# A helical minibinder against interferon alpha-21-like

This site on interferon alpha-21-like, from Clupeoidei, mixes hydrophobic and charged side chains across helices and loops. A binder must cover the nonpolar surface while finding partners for the polar groups that it shields from water.

Target sequence: MHSGNLVQFCVVLCAQWLLAEGCRWAQFQLGSKNEESVLLLSKMGGHFPLGCVKEKGARLFPQGVYEKAQGADVAEVALEALGYVRDIFRRDMSEVTSSWNQSELELFINILHRQIEKLKPCVGSQNSNENATLKSYFEKLNAILTEKDLSACAWEIVRDEVHFNLVQLHAFLQTRKTK

Starting binder, 70 residues: MLVTEEELVEVLQRIEDELRKKILSNPLEYYKDREKYFKAGKILLDKSEKGEAPEEFVKAVTKAVLKAIQ

The two are predicted to dock like this:
């Protein structure tokens, strides 16, 4: 009895079925969940504080980064971008605890986590093509937090930059739907 | 008559509320208008700190920014 090839075939089919389930979620849910993230990020911290306006430098977001990614797989682009966003918000937010709505922050973090977990099977292996421009951008955002000692104004500057990133990602996702 | 910090906050919040209306429907224009918002905020705050932000000046800047972000 030579069942080893049949078992291997079934394992491959089950893995492919699980990947298709994640890609189905990405097709129908990713855009709406990213839209929720955009709105929550804006709502949770309210208006940009007057006391932080003078610390705000020039816009760092790399124009055209998502336009140049139009030929790339949607799940790979979204997974990379959202992973960088999640990593930012793993840092110490104690300086904004009293000014940010904690329930809305929790919802925002939970949406990010869910999106990343649903996208992982769609991408499969870890070895996706990294977008060097996007990676460098998020390194700059992390540097702002470090340079300003995780201050409240540093967090507000980063919140504004991440918000612009998620707005641009939303536009990218919308472009993929209408084509 | 000089504008209080609270009145500056209200002005900036009103401008921010206006540009938020297009955040999903016209992201490129939202992006451009947010830069105008930050420029106006820096000007108003700097003038206020110098005691050079009379109500008429703040209203003129606010009106110009609101017109520019239409």
């Amino acid at each position: 009895m030579h069942s080893g090839n049949l078992v291997q075939f079934c394992v491959v089919l089950c893995a492919q079925w699980l990947l298709a389930e994640g890609c189905r979620w990405a097709q129908f849910q990713l855009g709406s969940k990213n839209e929720e993230s955009v709105l929550l990020l804006s709502k949770m911290g309210g208006h940009f504080p007057l006391g932080c306006v003078k610390e705000k430098g020039a816009r760092l977001f790399p124009q055209g980064v998502y336009e140049k990614a139009q030929g790339a797989d949607v799940a790979e682009v979204a997974l990379e971008a959202l992973g960088y966003v999640r990593d930012i918000f793993r840092r110490d937010m104690s300086e904004v605890t009293s000014s940010w709505n904690q329930s809305e922050l929790e919802l925002f973090i939970n949406i990010l986590h869910r999106q990343i977990e649903k996208l992982k099977p769609c991408v499969g292996s870890q070895n996706s093509n990294e977008n060097a421009t996007l990676k460098s951008y998020f390194e700059k955002l992390n540097a702002i937090l470090t340079e300003k000692d995780l201050s409240a104004c540093a967090w507000e500057i980063v919140r504004d930059e991440v918000h612009f990133n998620l707005v641009q990602l939303h536009a990218f996702l919308q472009t993929r739907k209408t084509k | 008559m000089l504008v209080t910090e609270e009145e500056l906050v209200e002005v900036l919040q009103r401008i921010e509320d206006e540009l938020r209306k297009k955040i999903l429907s016209n992201p490129l224009e939202y992006y451009k208008d947010r830069e105008k918002y930050f420029k106006a905020g820096k000007i108003l705050l700097d003038k206020s700190e110098k005691g050079e932000a009379p109500e008429e000046f703040v209203k003129a800047v606010t009106k110009a920014v609101l017109k520019a972000i239409q």

All structures and binding outcomes here are computational estimates, and none has been measured. Each trial modifies the template, meaning the best design so far. Target residues are always labelled as such, and all others belong to the binder.

## The target's loops and nearby charges

Trial 1 makes R20I in the binder's first helix, where arginine hydrogen-bonds to target S42 and the backbone of target G46. The edit is predicted to impair binding severely. No reliable bound arrangement emerges, possibly because isoleucine has neither arginine's reach nor its side-chain hydrogen-bond donors.

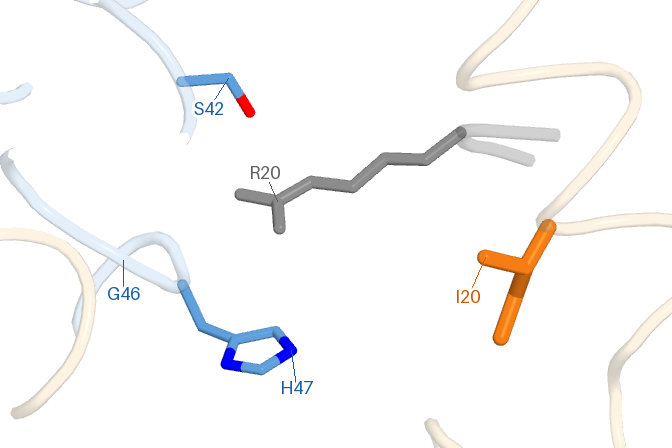
R20I overlaid on the template's pose, with the old side chain gray, the new one orange, and target S42, G46 and H47 blue. Throughout, dashed lines are the polar contacts of just the one model drawn; some don't hold up in repeat predictions, and the text doesn't count them.

Trial 2 combines Q13M+E35V+F38Y. Q13 rests against target H47, while on the second helix E35 forms a salt bridge with target R59 and F38 contacts target F48, K56 and D160. Predicted binding is greatly impaired, and the binder's placement becomes uncertain. Losing the charge pair or burying a new hydroxyl could be responsible, but the effects cannot be separated.

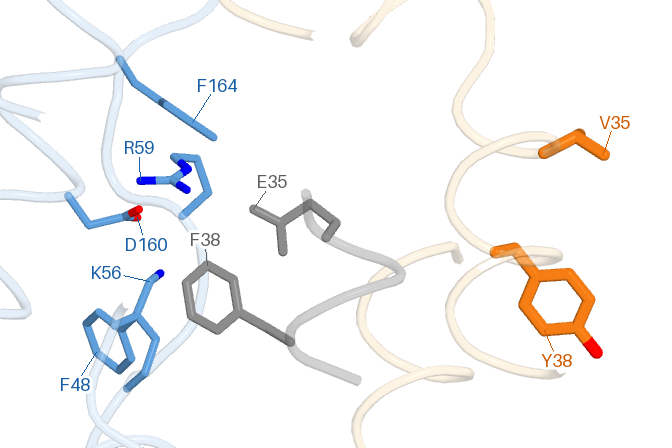
F38Y and E35V overlaid on the template's pose, with target F48, K56, R59, D160 and F164.

Trial 3, L8F, enlarges a first-helix residue that only grazes target L50. This is predicted to impair binding sharply, leaving no well-defined complex. So marginal a contact does not explain the loss, although the ring might disturb the binder's own packing.

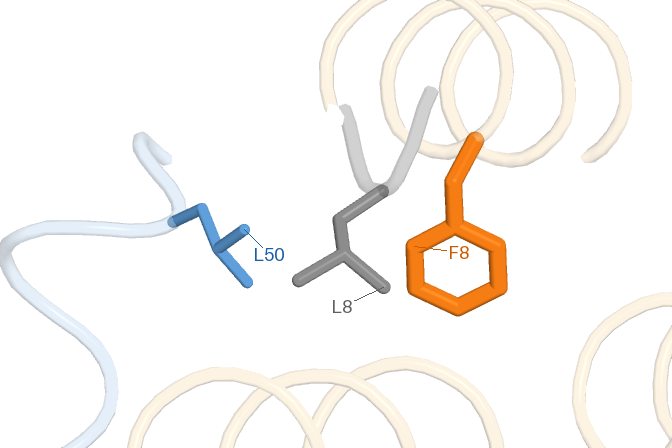
L8F beside target L50.

In trial 4, Q13Y+K42D+E49D, the original Q13 touches target H47, K42 meets target V53 and hydrogen-bonds to the backbone of target K56, and E49 pairs with target K54. Together the edits are predicted to impair binding heavily. The binder cannot be placed with confidence. The short aspartates may fail to reach the old partners, though the tyrosine could also contribute.

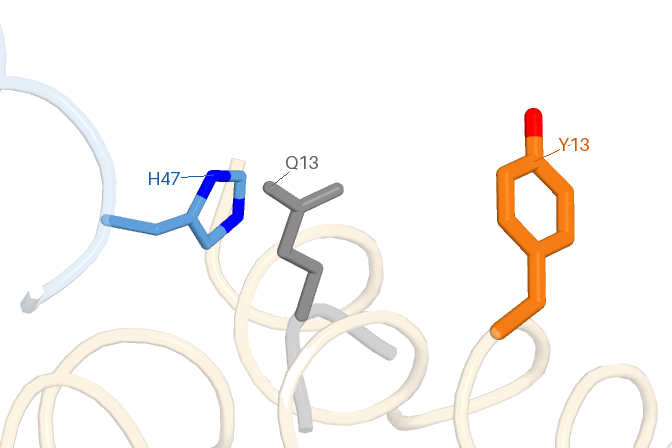
Q13Y overlaid on the template's pose, beside target H47.

Trial 5 makes R34I on the second helix, where arginine forms a salt bridge with target D160 but lies near the like charge of target R59. Modelled binding is badly impaired, with no dependable docking. The bridge seems to be worth more than any relief from repulsion.

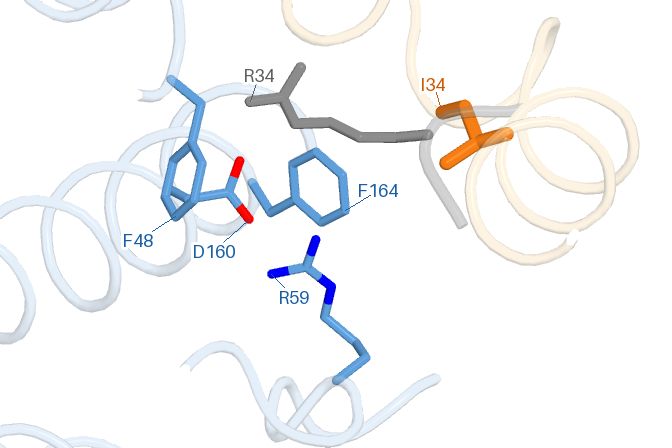
R34I overlaid on the template's pose, among target F48, R59, D160 and F164.

## The target's helices and neighbouring polar contacts

Trial 6 introduces L24F at a first-helix position lying against target E35, L39 and H170. The edit is predicted to improve binding and enters the template. F24 keeps those neighbours and adds target V38, suggesting that the broader ring covers this helical surface more fully. R20 loses its hydrogen bond to target S42, so that bond appears dispensable here.

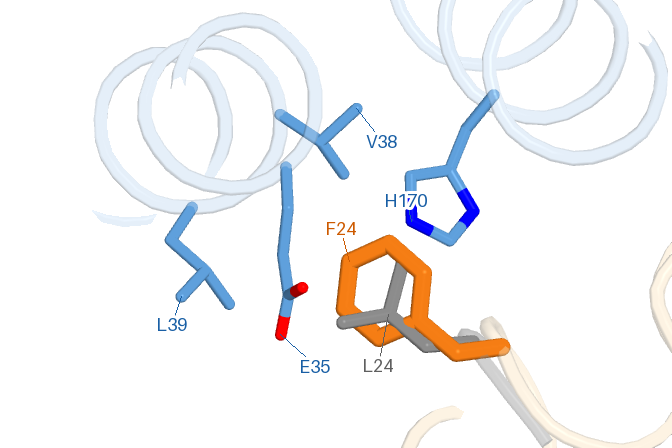
L24F with target E35, V38, L39 and H170.

Trial 7, R34Q, puts a neutral amide in place of the arginine that pairs with target D160 near target R59. It is predicted to impair binding. Q34 hydrogen-bonds to both, but its charge pairing is gone, as is the salt bridge from binder E35 to target R59. Taken with R34I, this suggests that the position needs positive charge as well as polarity.

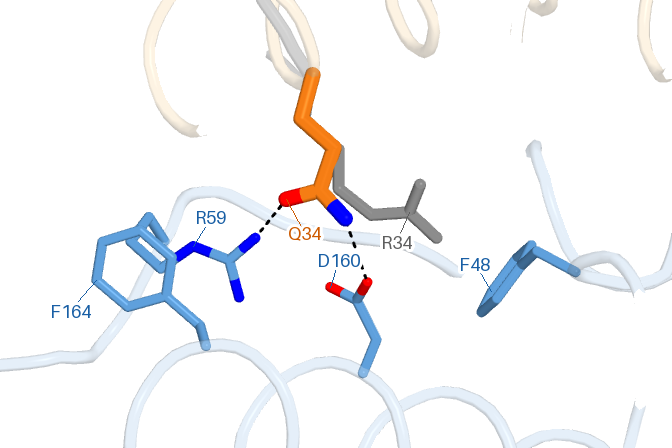
R34Q among target F48, R59, D160 and F164.

Trial 8 applies E16K+D17L+R34Q. E16 and D17 both lie against target H47, with E16 hydrogen-bonded to the backbone of target F48 and D17 to the histidine. R34 pairs with target D160. The combination is predicted to impair binding strongly, and no trustworthy pose results. Since R34Q alone costs less, replacing the acids probably adds to the damage, though their shares are unknown.

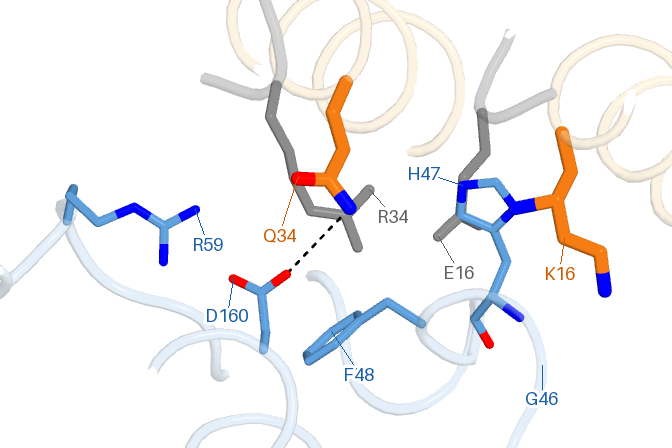
R34Q and E16K with target G46, H47, F48, R59 and D160.

Trial 9, P27E, replaces a proline early in the second helix that sits against target V167. The prediction is a large impairment of binding. E27 nevertheless keeps that contact, reaches target A171 and hydrogen-bonds to target H170, so the contacts do not account for the result. Proline may help set the local backbone shape, or a partly buried carboxylate may be costly.

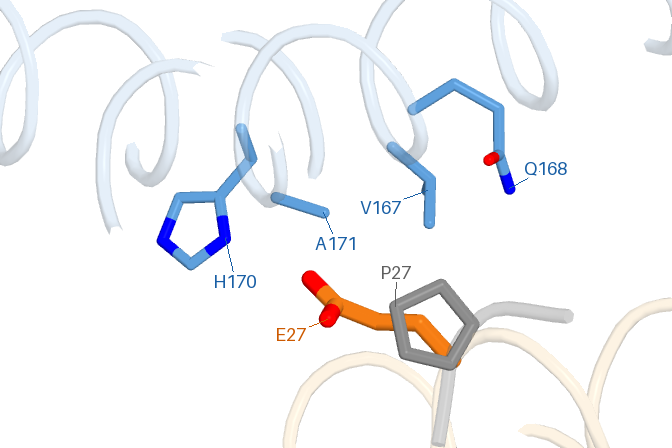
P27E with target V167, Q168, H170 and A171.

## Around target H47 and F164

Trial 10, Q13N, shortens the amide side chain beside target H47. Predicted binding improves, and N13 is carried forward. It still touches the histidine, while Y37 gains contact with target F48. A subtle change in seating could be the cause, but the local contact offers no clear explanation.

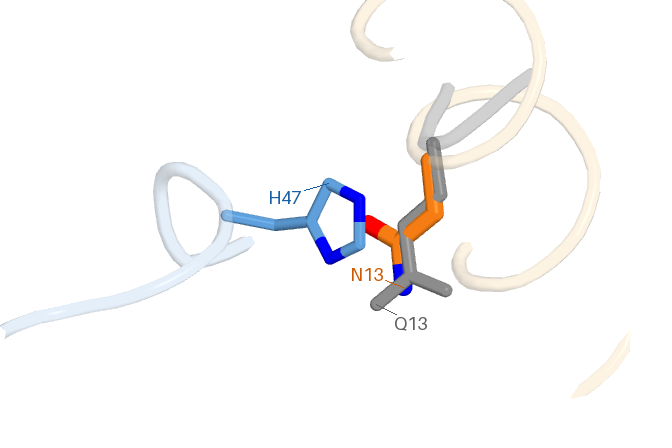
Q13N beside target H47.

Trial 11 makes Y31L on the second helix, where tyrosine leans on target R59 and F164. Leucine is predicted to improve binding and joins the template. It contacts target F164, V167 and Q168, while P27 gains target H170 and A171 and the F24 backbone hydrogen-bonds to target H170. Contact is lost between I23 and target H163, and between Y37 and target F48. The smaller side chain plausibly lets the binder settle better along this target helix.

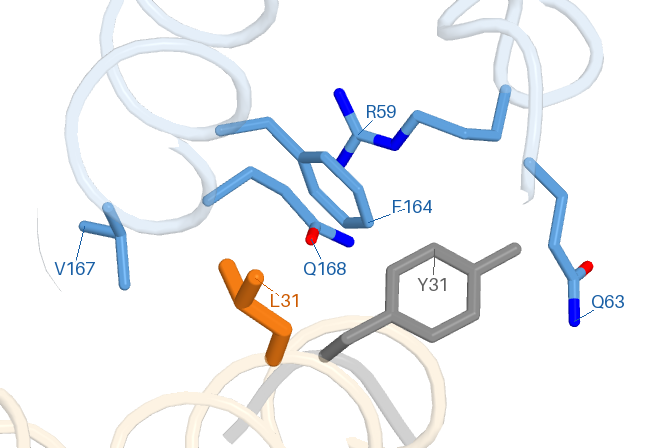
Y31L with target R59, Q63, F164, V167 and Q168.

Trial 12 is L31V+E35M+L45G. L31 sits against target F164, V167 and Q168, E35 touches target F164 and pairs with target R59, and L45 covers target L50 and K54. These edits are predicted to impair binding drastically, with no convincing bound geometry. Reduced packing, a missing salt bridge and glycine's tendency to weaken helices are all possible causes.

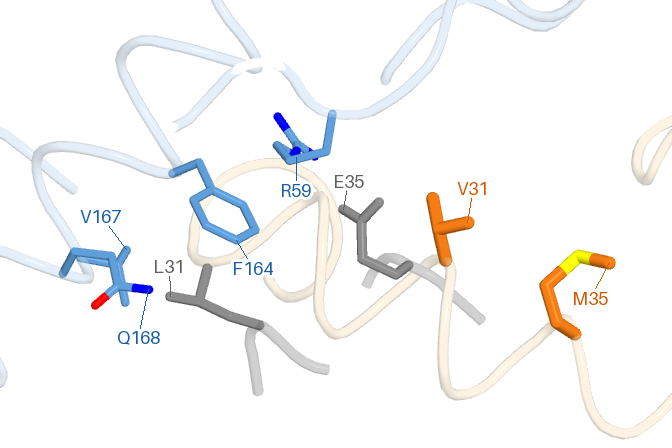
L31V and E35M overlaid on the template's pose, with target R59, F164, V167 and Q168.

Trial 13, E16Y, exchanges the glutamate that contacts target H47 and hydrogen-bonds to the backbone of target F48. Predicted binding is essentially unchanged, so the template keeps E16. Y16 touches the histidine but lacks the hydrogen bond. Elsewhere, L45 gains target V53 and D17 loses its packing against target H47. The gains and losses may roughly cancel.

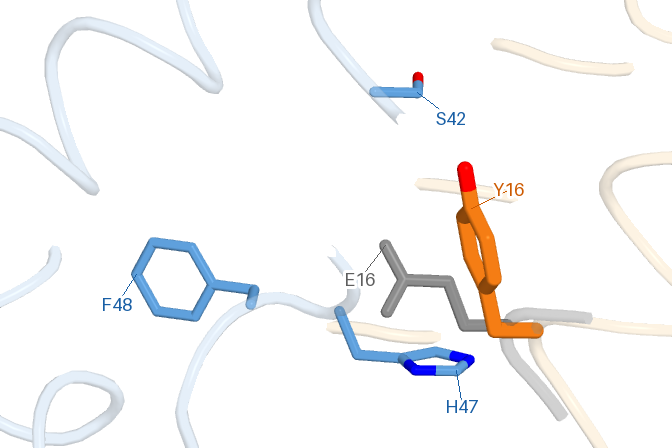
E16Y with target S42, H47 and F48.

## Around target K54

Trial 14 combines L19A+K42F+P54T. K42 touches target V53, whereas L19 in the first helix and P54 in a binder loop make no consistent target contact. The set is predicted to improve binding, and all three edits are kept. F42 lies against target K54, and Y37 regains target F48. An aromatic ring can cover the hydrocarbon stem of a lysine, which may help, but the other edits could act through the binder's shape.

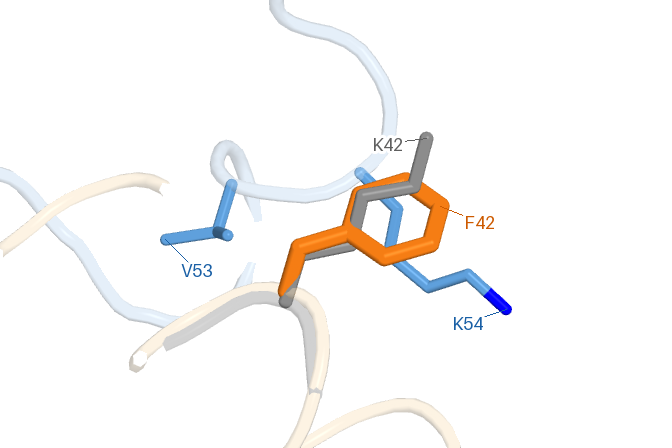
K42F with target V53 and K54.

Trial 15, D46E, lengthens a second-helix acid that forms a salt bridge with target K54. Binding is predicted to stay about the same, and D46 remains. E46 only brushes the lysine, so this bridge appears to matter little, perhaps because E49 offers the same pairing.

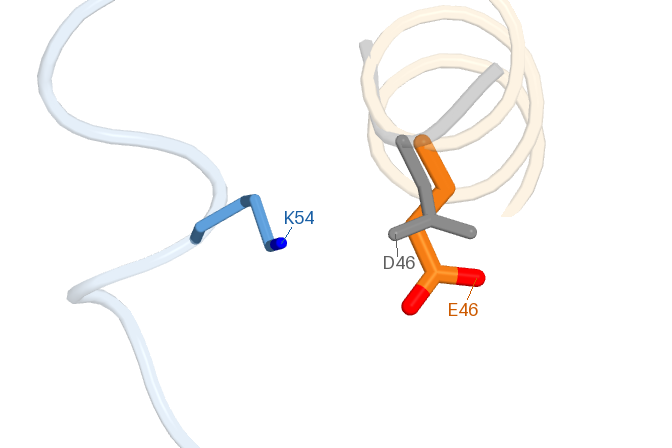
D46E beside target K54.

## The interface as a whole

The best design carries Q13N+L19A+L24F+Y31L+K42F+P54T, a set predicted to improve binding greatly over the start, with a confidently modelled interface.

Final sequence: MLVTEEELVEVLNRIEDEARKKIFSNPLEYLKDREKYFKAGFILLDKSEKGEATEEFVKAVTKAVLKAIQ

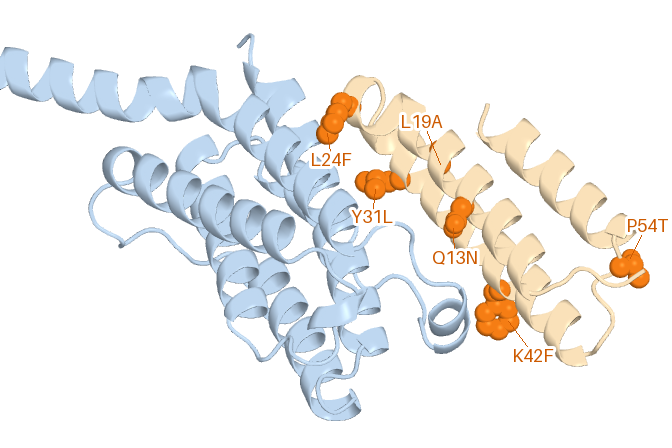
The final complex, with the target pale blue, the binder pale orange and the side chains that differ from the start as orange spheres.

Against the target's helices, the predictions favor hydrophobic side chains of the appropriate size: phenylalanine at binder position 24 over target V38, L39 and H170, proline at 27, and leucine at 31 against target F164 and V167. Beside these, they favor R34 paired with target D160. Binder E35 paired with target R59 is worth keeping, although it is never edited alone.

Along the target's loops, the favored design places a short amide, N13, and the acids E16 and D17 at target H47, with tyrosine tolerated at position 16. Y37 and F38 cover target F48, while F42, L45, D46 and E49 surround target K54 with nonpolar surface and negative charge. Support for F42 comes only from a combined trial.

The predictions argue against neutralizing R34, putting glutamate at 27 or enlarging L8 to phenylalanine. They also disfavor isoleucine at 20, even though R20 is not among the final interface contacts.